A phenylalanine on one of the target's helices offered a broad nonpolar face in a site rich in glutamines and serines. The target was the UPF0342 protein SAMN02745134_01319 from Clostridiaceae, possibly a single domain of it, and the binder was an antibody Fv.

Target sequence: MDNVYDKAHELAKVLKSYPEVSEYREASEKIKNNADAQKIIEDFRKIQFEAYNEQMEKKQLSEDTKKKFENISNIISMNQDVAQFLTAEQKFSIIWQDIIKILTDSIGLDLNFGMK

Starting design: VH: QITLKESGPTLVKPTQTLTLTCTVSGFSSINDLDHWIRQPPGKALEWLGVIQDDMMEKYNAAFMSRLTITKDNSKNQVVLTMNNMDPVDTATYYCARSFWPLSPLAYWGQGTLVTVSS VL: DIQMTQSPSSLSASVGDRVTITCKASQDINQQLAWYQQKPGKAPKLLIYDASSRETGVPDRFSGSGYGTDFTFTISSLQPEDIATYFCQQTNSYPYTFGQGTKLEIK

Modelled complex:
């Protein structure tokens, strides 16, 4: 019987050099010591959170939230380092979710049991 | 992997309404933007419009009067409706995805041929 | 609407050649320009975004440069699999607009 931790290490080794992971690492390093870029990213996530909450509560966005999102998106589109970071993060998230789905589908357990 | 697949291929008569469905599979977020683009045979790509959940919709003014893009999140489908089709609208239609407003088209469907003829 | 003027419209080159394609915007689009490759019967594939950033998995021989209105796409050493039509596209404002394309052939 294979050791599950050995297989996890094998997966991690493949992921370490995967193009999407390397790109995300590189983009993160460019942002690491850039306070202006970090502020833009923080503001974007705050607005994303507001939008998510409004959709969950009211099933539509307020005009104020739509305006905030438009404004921050324009700022992001003009900042290459921020745009590259957000792009790399999204591409990584796609791969990560694919891996999670492979695992959850394969083991056949309802891991959301008891979740609200 | 994200995949996008357009319905079709489709044959439509002049004046009829075109309806195309793009089915998206794979990871999705509230920030995803779904676009429709077309390419007439041997010609440049023409951007038709974009939808981002209920946050934003933008349409190319040249098509705006007869074009609607809607999204059904329960089915992961993005629907193009284009009224009053004409033979000049014959093209390959693509759906594509980007990650925030004014960002590049990172993922494309394979395209579907729409032919408008009598 | 921002017009994108691309040249040349067609180009024939040998394997190993350096290939250069240009794209001009009708107004300042800062760095908001992408380059796509489209092989016959296939959808476009994103190669370059933000004028000079290479998309994930795109070979190093593909590069882009420019700012404002004048942009350049370069294949440093042409390979047989690079036969395609190449398009520029601005992402500065809606509607997105595309260049007319450059058909690249191997002689």

H: and L: mark the antibody's heavy and light chains, each numbered sequentially, while target residues have no prefix. Initially, the CDR-H1 and CDR-H2 loops met that phenylalanine, Phe69, CDR-H3 lay along the surface from Ser73 to Ile94, and the light chain supplied mostly polar contacts.

Structures and outcomes were computed, not measured, and reflect a prediction model's view of each interface. Each candidate was made from, and compared with, the best design so far, called the reference.

## Candidate 1

H:Ala106→Leu/L:Tyr49→Glu scored above the starting design. In CDR-H3, leucine reached Lys91, probably using the lysine's hydrocarbon stem, where alanine had made no lasting contact. The light-chain framework tyrosine had only grazed Gln84, and glutamate found no regular partner. Elsewhere, H:Trp100 gained a hydrogen bond to Thr87. Neither change was tested alone, and both were carried forward.

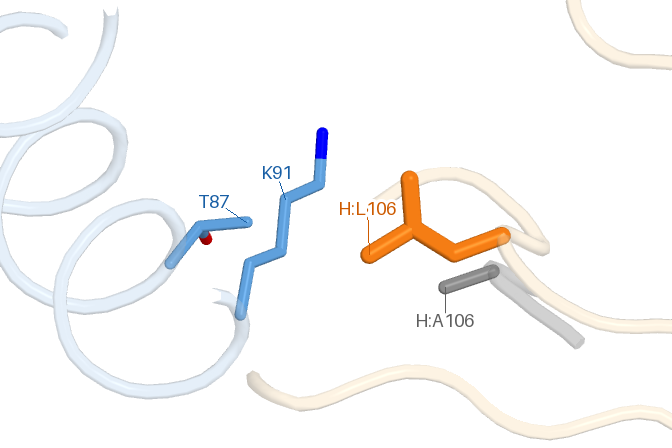
H:Ala106→Leu beside Thr87 and Lys91, with the old side chain gray, the new one orange and target residues blue. These views use one predicted model apiece and draw its polar contacts as dashes; some don't hold up in repeat predictions, and the text doesn't count them.

## Candidate 2

H:Trp100→Asn left predicted binding about the same and was not kept. Tryptophan's packing against Phe44, Ile76 and Leu86 disappeared, but asparagine preserved the hydrogen bond to Thr87 and added one to the Ala83 backbone. Well-placed polar contacts may have compensated for the missing ring.

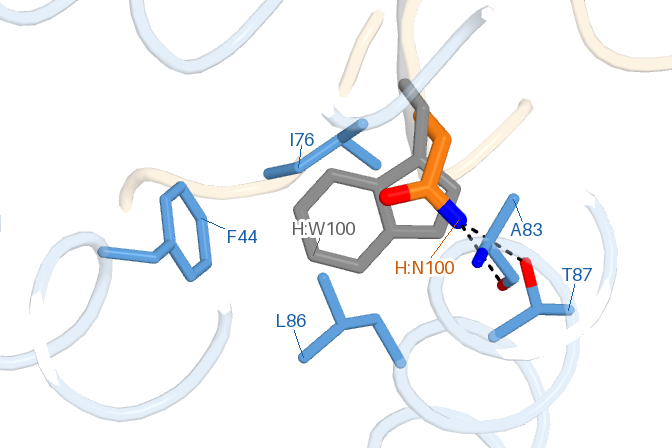
H:Trp100→Asn among Phe44, Ile76, Ala83, Leu86 and Thr87.

## Candidate 3

With H:Trp100→Tyr/H:Leu106→Val, predicted binding was weaker. Tyrosine rested against Ile76, Ala83 and Thr87, without tryptophan's hydrogen bond or its reach to Phe44 and Leu86. The shorter valine scarcely met Lys91. Either loss could have been responsible.

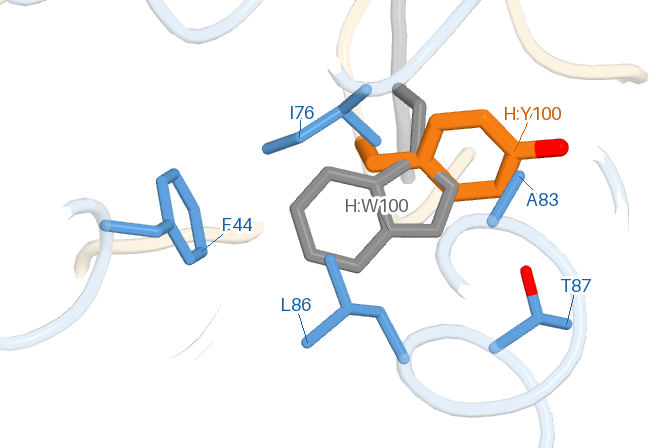
H:Trp100→Tyr with Phe44, Ile76, Ala83, Leu86 and Thr87.

## Candidate 4

H:Phe27→Ser scored about level with the reference, which stood. The CDR-H1 phenylalanine had spanned Gln90, Ser93, Ile94 and Gln97. Serine touched only Gln97 but formed a hydrogen bond with it, suggesting that the ring's wider coverage was dispensable here.

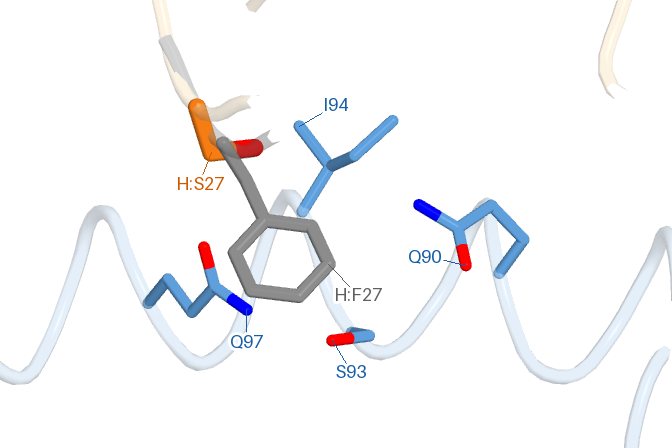
H:Phe27→Ser beside Gln90, Ser93, Ile94 and Gln97.

## Candidate 5

H:Asp53→His was predicted to bind better and became the reference. The CDR-H2 aspartate had hydrogen-bonded to Gln55, whereas histidine held no consistent contact. The benefit may have been indirect: H:Gln52 now lay against Phe69 and bonded to Ser73, while H:Asn31 replaced H:Ser29 as a partner of Gln90.

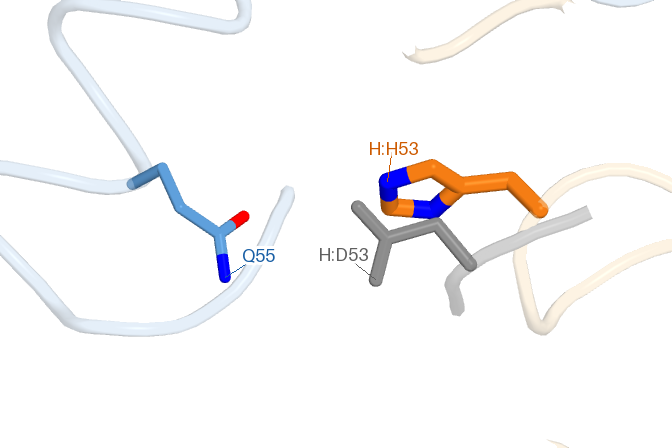
H:Asp53→His near Gln55.

## Candidate 6

H:Asn31→Tyr/H:Phe99→Lys scored far below the reference. Asparagine had touched Phe69 and bonded to Gln90, and the binder's phenylalanine had covered Thr87 and Gln90. The new complex could not be modelled reliably, so its contacts offered no explanation and neither change could be singled out.

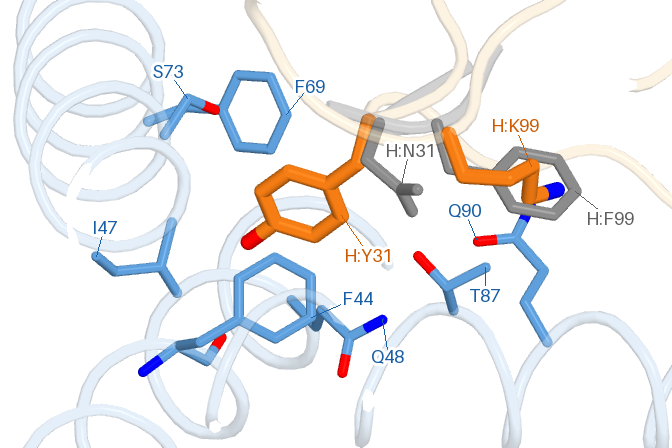
H:Asn31→Tyr/H:Phe99→Lys laid onto the reference pose, near Phe44, Phe69, Thr87 and Gln90.

## Candidate 7

Predicted binding was much weaker for H:Phe27→Ile/H:Phe99→Leu. Isoleucine retained Ile94 and Gln97 but lost Gln90 and Ser93, while leucine retained Gln90 but lost Thr87. The hydrogen bonds from H:Asn31 and H:Asp32 to Gln90 also vanished. Because H:Phe27 had tolerated serine, suspicion fell on the loss of H:Phe99, although that change was never isolated.

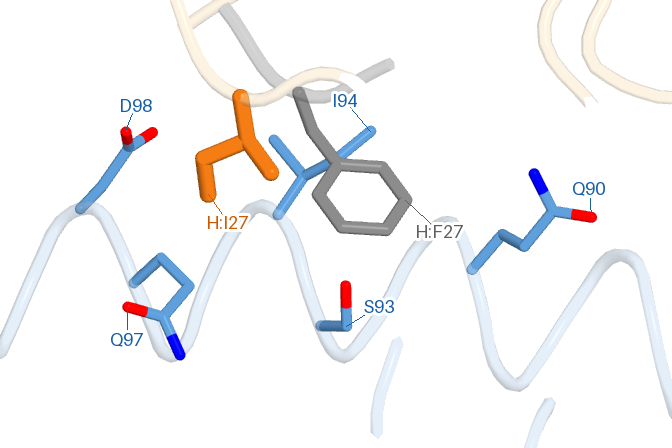
H:Phe27→Ile with Gln90, Ser93, Ile94, Gln97 and Asp98.

## Candidate 8

L:Asp50→Thr made no appreciable difference to predicted binding and was not adopted. Both residues hydrogen-bonded to Gln80, and threonine also leaned against it. This CDR-L2 position apparently did not require a negative charge.

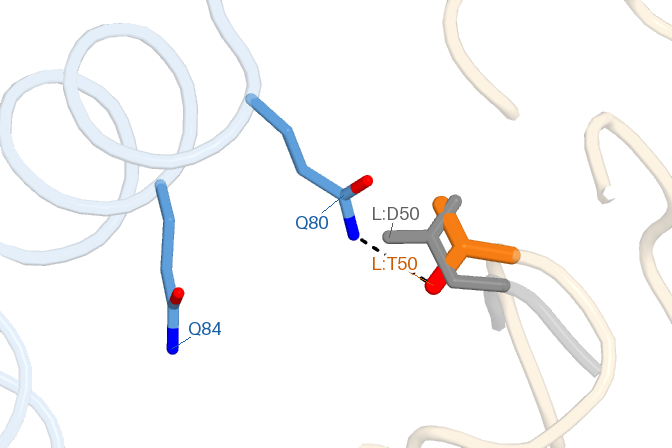
L:Asp50→Thr beside Gln80 and Gln84.

## Candidate 9

On its own, H:Trp100→Tyr scored below the reference. Tyrosine maintained contact with Ile76, Ala83 and Leu86 but lost Phe44 and the Thr87 hydrogen bond, while H:Ile30 and H:Asn31 left Phe69. Since asparagine had earlier kept that bond and scored level, polar geometry may have mattered more than simply having an aromatic ring.

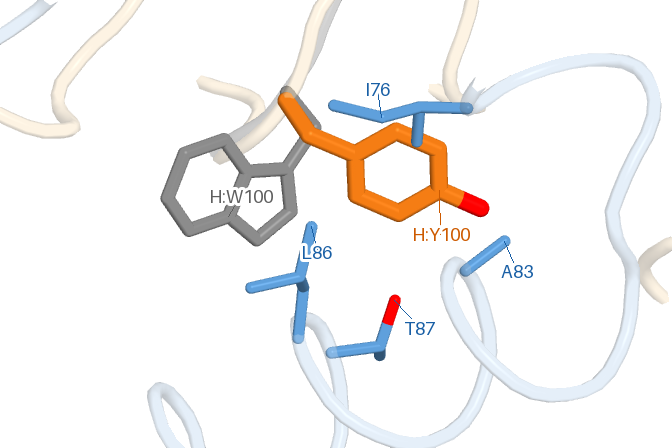
H:Trp100→Tyr near Ile76, Ala83, Leu86 and Thr87, with the old binder laid onto the new pose.

## Candidate 10

H:Trp100→Arg was predicted to bind far worse. No trustworthy pose emerged, leaving arginine's contacts unknown. Plausibly, its charge was poorly accommodated among Phe44, Ile76, Ala83 and Leu86, the nonpolar residues that had surrounded tryptophan.

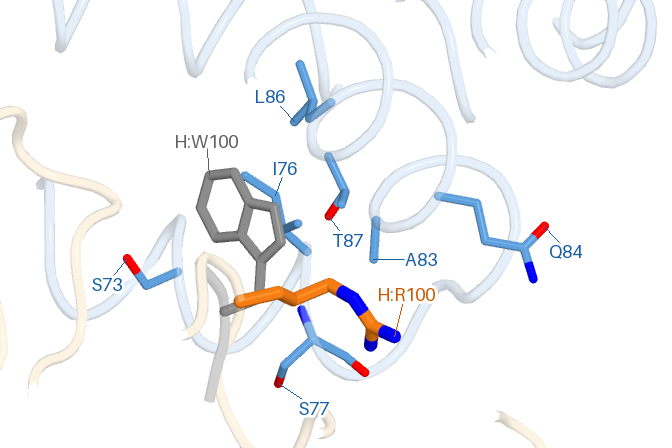
H:Trp100→Arg laid onto the reference pose, near Ile76, Ala83, Leu86 and Thr87.

## Candidate 11

H:Asp32→Glu weakened predicted binding. Aspartate had hydrogen-bonded to Gln90, but glutamate made no persistent contact. Neighbouring H:Asn31 lost its bond to Gln90 too, although H:Ser29 regained one. With the charge unchanged, the extra methylene probably upset the spacing of this polar cluster.

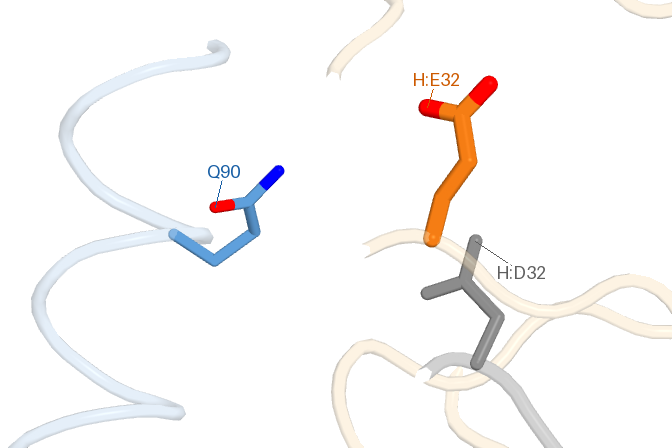
H:Asp32→Glu near Gln90.

## Candidate 12

The candidate carrying H:Asn31→Phe scored below the reference. The ring kept contact with Phe69 and reached Phe44 and Gln48, but could not reproduce asparagine's hydrogen bond to Gln90. H:Ile30 also lost Phe69, and H:Gln52 its bond to Ser73. The added packing seemingly did not repay these losses.

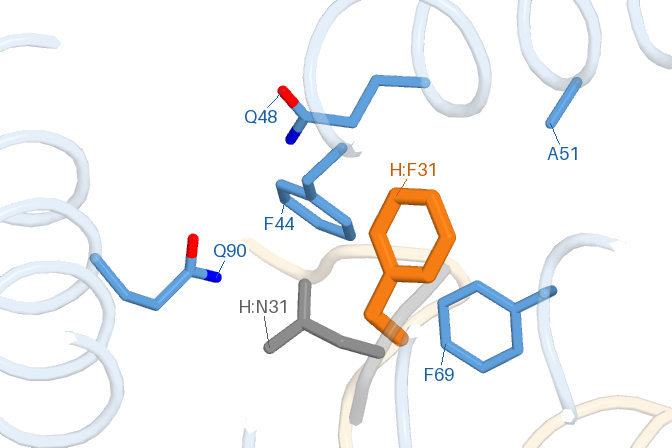
H:Asn31→Phe among Phe44, Gln48, Ala51, Phe69 and Gln90.

## Candidate 13

H:Ile30→Leu/H:Leu106→Phe was predicted to bind worse. The new leucine met Ala51 instead of Phe69, which also lost H:Asn31 and H:Gln52. The new phenylalanine kept Lys91 and added Thr87. Looser packing around Phe69 was a possible cause, though extra bulk in CDR-H3 could not be excluded.

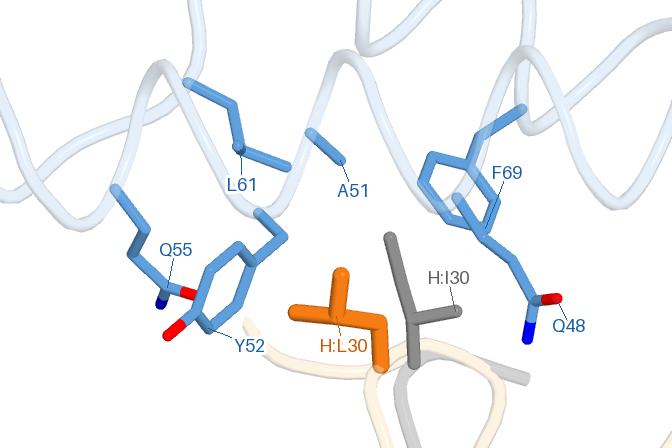
H:Ile30→Leu with Gln48, Ala51, Tyr52, Gln55, Leu61 and Phe69.

## Candidate 14

After H:Ile30→Val/H:Met56→Tyr, predicted binding was weaker. The shorter valine no longer held Phe69, and tyrosine touched only Glu70 where methionine had touched Phe69 as well. H:Asn31 lost both Phe69 and Gln90. Both changed positions thus withdrew from the same ring, and their effects could not be separated.

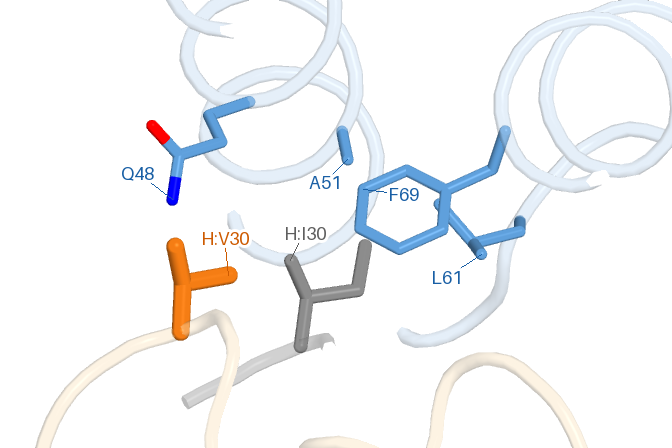
H:Ile30→Val near Gln48, Ala51, Leu61 and Phe69.

## Candidate 15

H:Met55→Ile scored above the reference and replaced it. Isoleucine preserved methionine's contacts with Leu61, Lys66 and Phe69 and added Glu70. Nearby, H:His53 settled against Leu61 and H:Ile30 against Ala51, although H:Gln52 left Phe69. A branched, less flexible side chain may have seated CDR-H2 more snugly.

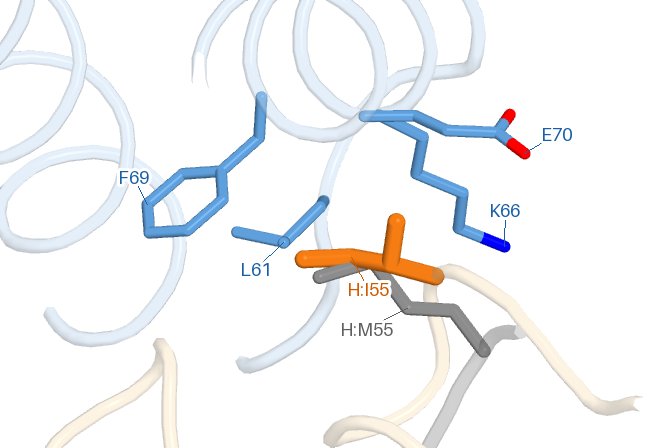
H:Met55→Ile among Leu61, Lys66, Phe69 and Glu70.

## Candidate 16

Predicted binding was essentially unchanged by L:Thr56→Val, and threonine was retained. Threonine had touched Pro19 and Glu20 and hydrogen-bonded to Glu23. The similarly shaped valine rested on Pro19 and Glu23, suggesting that the hydroxyl offered little net benefit.

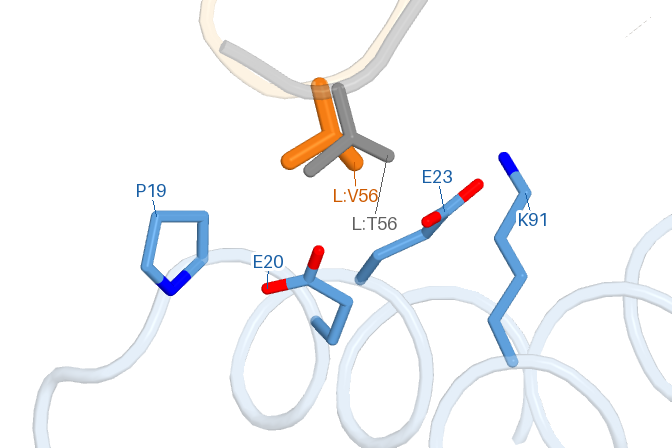
L:Thr56→Val beside Pro19, Glu20, Glu23 and Lys91.

## Candidate 17

H:Pro101→His scored far below the reference. Proline had fitted against Ser73 and Ser77. Histidine bonded to both through its backbone but stayed packed only against Ser73. Contacts with Leu61, Lys66 and Phe69 were lost elsewhere, and L:Glu55 approached the like-charged Glu23. Proline's rigidity may have held CDR-H3 in a shape that suited the wider interface.

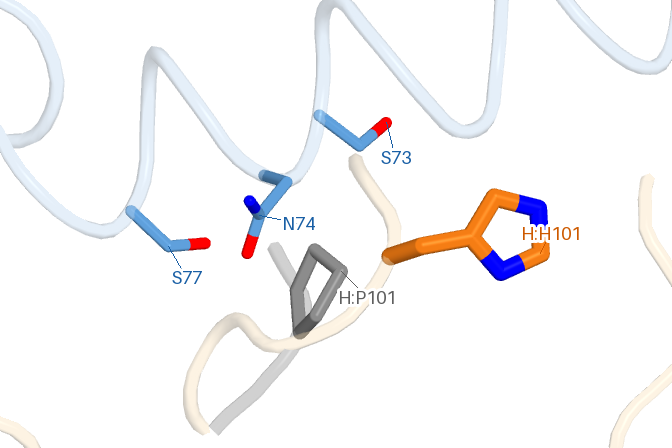
H:Pro101→His near Ser73, Asn74 and Ser77.

## The final design and its site

Candidate 15 was the best overall. It carried H:Asp53→His/H:Met55→Ile/H:Ala106→Leu/L:Tyr49→Glu, had a confidently modelled interface, and was predicted to bind far better than the start.

Final design: VH: QITLKESGPTLVKPTQTLTLTCTVSGFSSINDLDHWIRQPPGKALEWLGVIQHDIMEKYNAAFMSRLTITKDNSKNQVVLTMNNMDPVDTATYYCARSFWPLSPLLYWGQGTLVTVSS VL: DIQMTQSPSSLSASVGDRVTITCKASQDINQQLAWYQQKPGKAPKLLIEDASSRETGVPDRFSGSGYGTDFTFTISSLQPEDIATYFCQQTNSYPYTFGQGTKLEIK

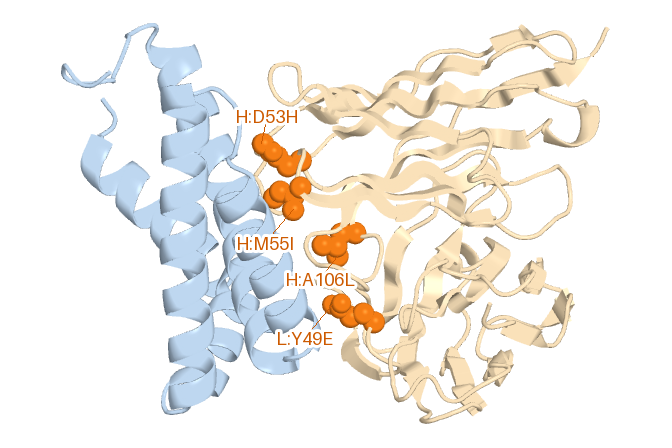
The final complex, with the target pale blue, the binder pale orange and side chains that differ from the start as orange spheres.

The predictions favored aliphatic packing around the target's Phe69, supplied by H:Ile30 and H:Ile55, with histidine rather than aspartate at H:53. Facing Gln90, they favored the short hydrogen-bonding side chains of H:Asn31 and H:Asp32. In CDR-H3 they favored rigid H:Pro101 and a residue at H:100 that bonded to Thr87, whether tryptophan or asparagine. H:Phe99 against Thr87 and Gln90, and H:Leu106 against Lys91, also appeared useful, though the evidence for these and for H:Ile30 came only from paired changes. H:27, L:50 and L:56 each tolerated a substitution.

The predictions argued against arginine or tyrosine at H:100, histidine at H:101, larger side chains at H:31 and H:32, and combinations that removed H:Phe99 or uncovered Phe69. Chemical similarity was no guarantee of fit, since even one extra methylene opposite Gln90 weakened predicted binding.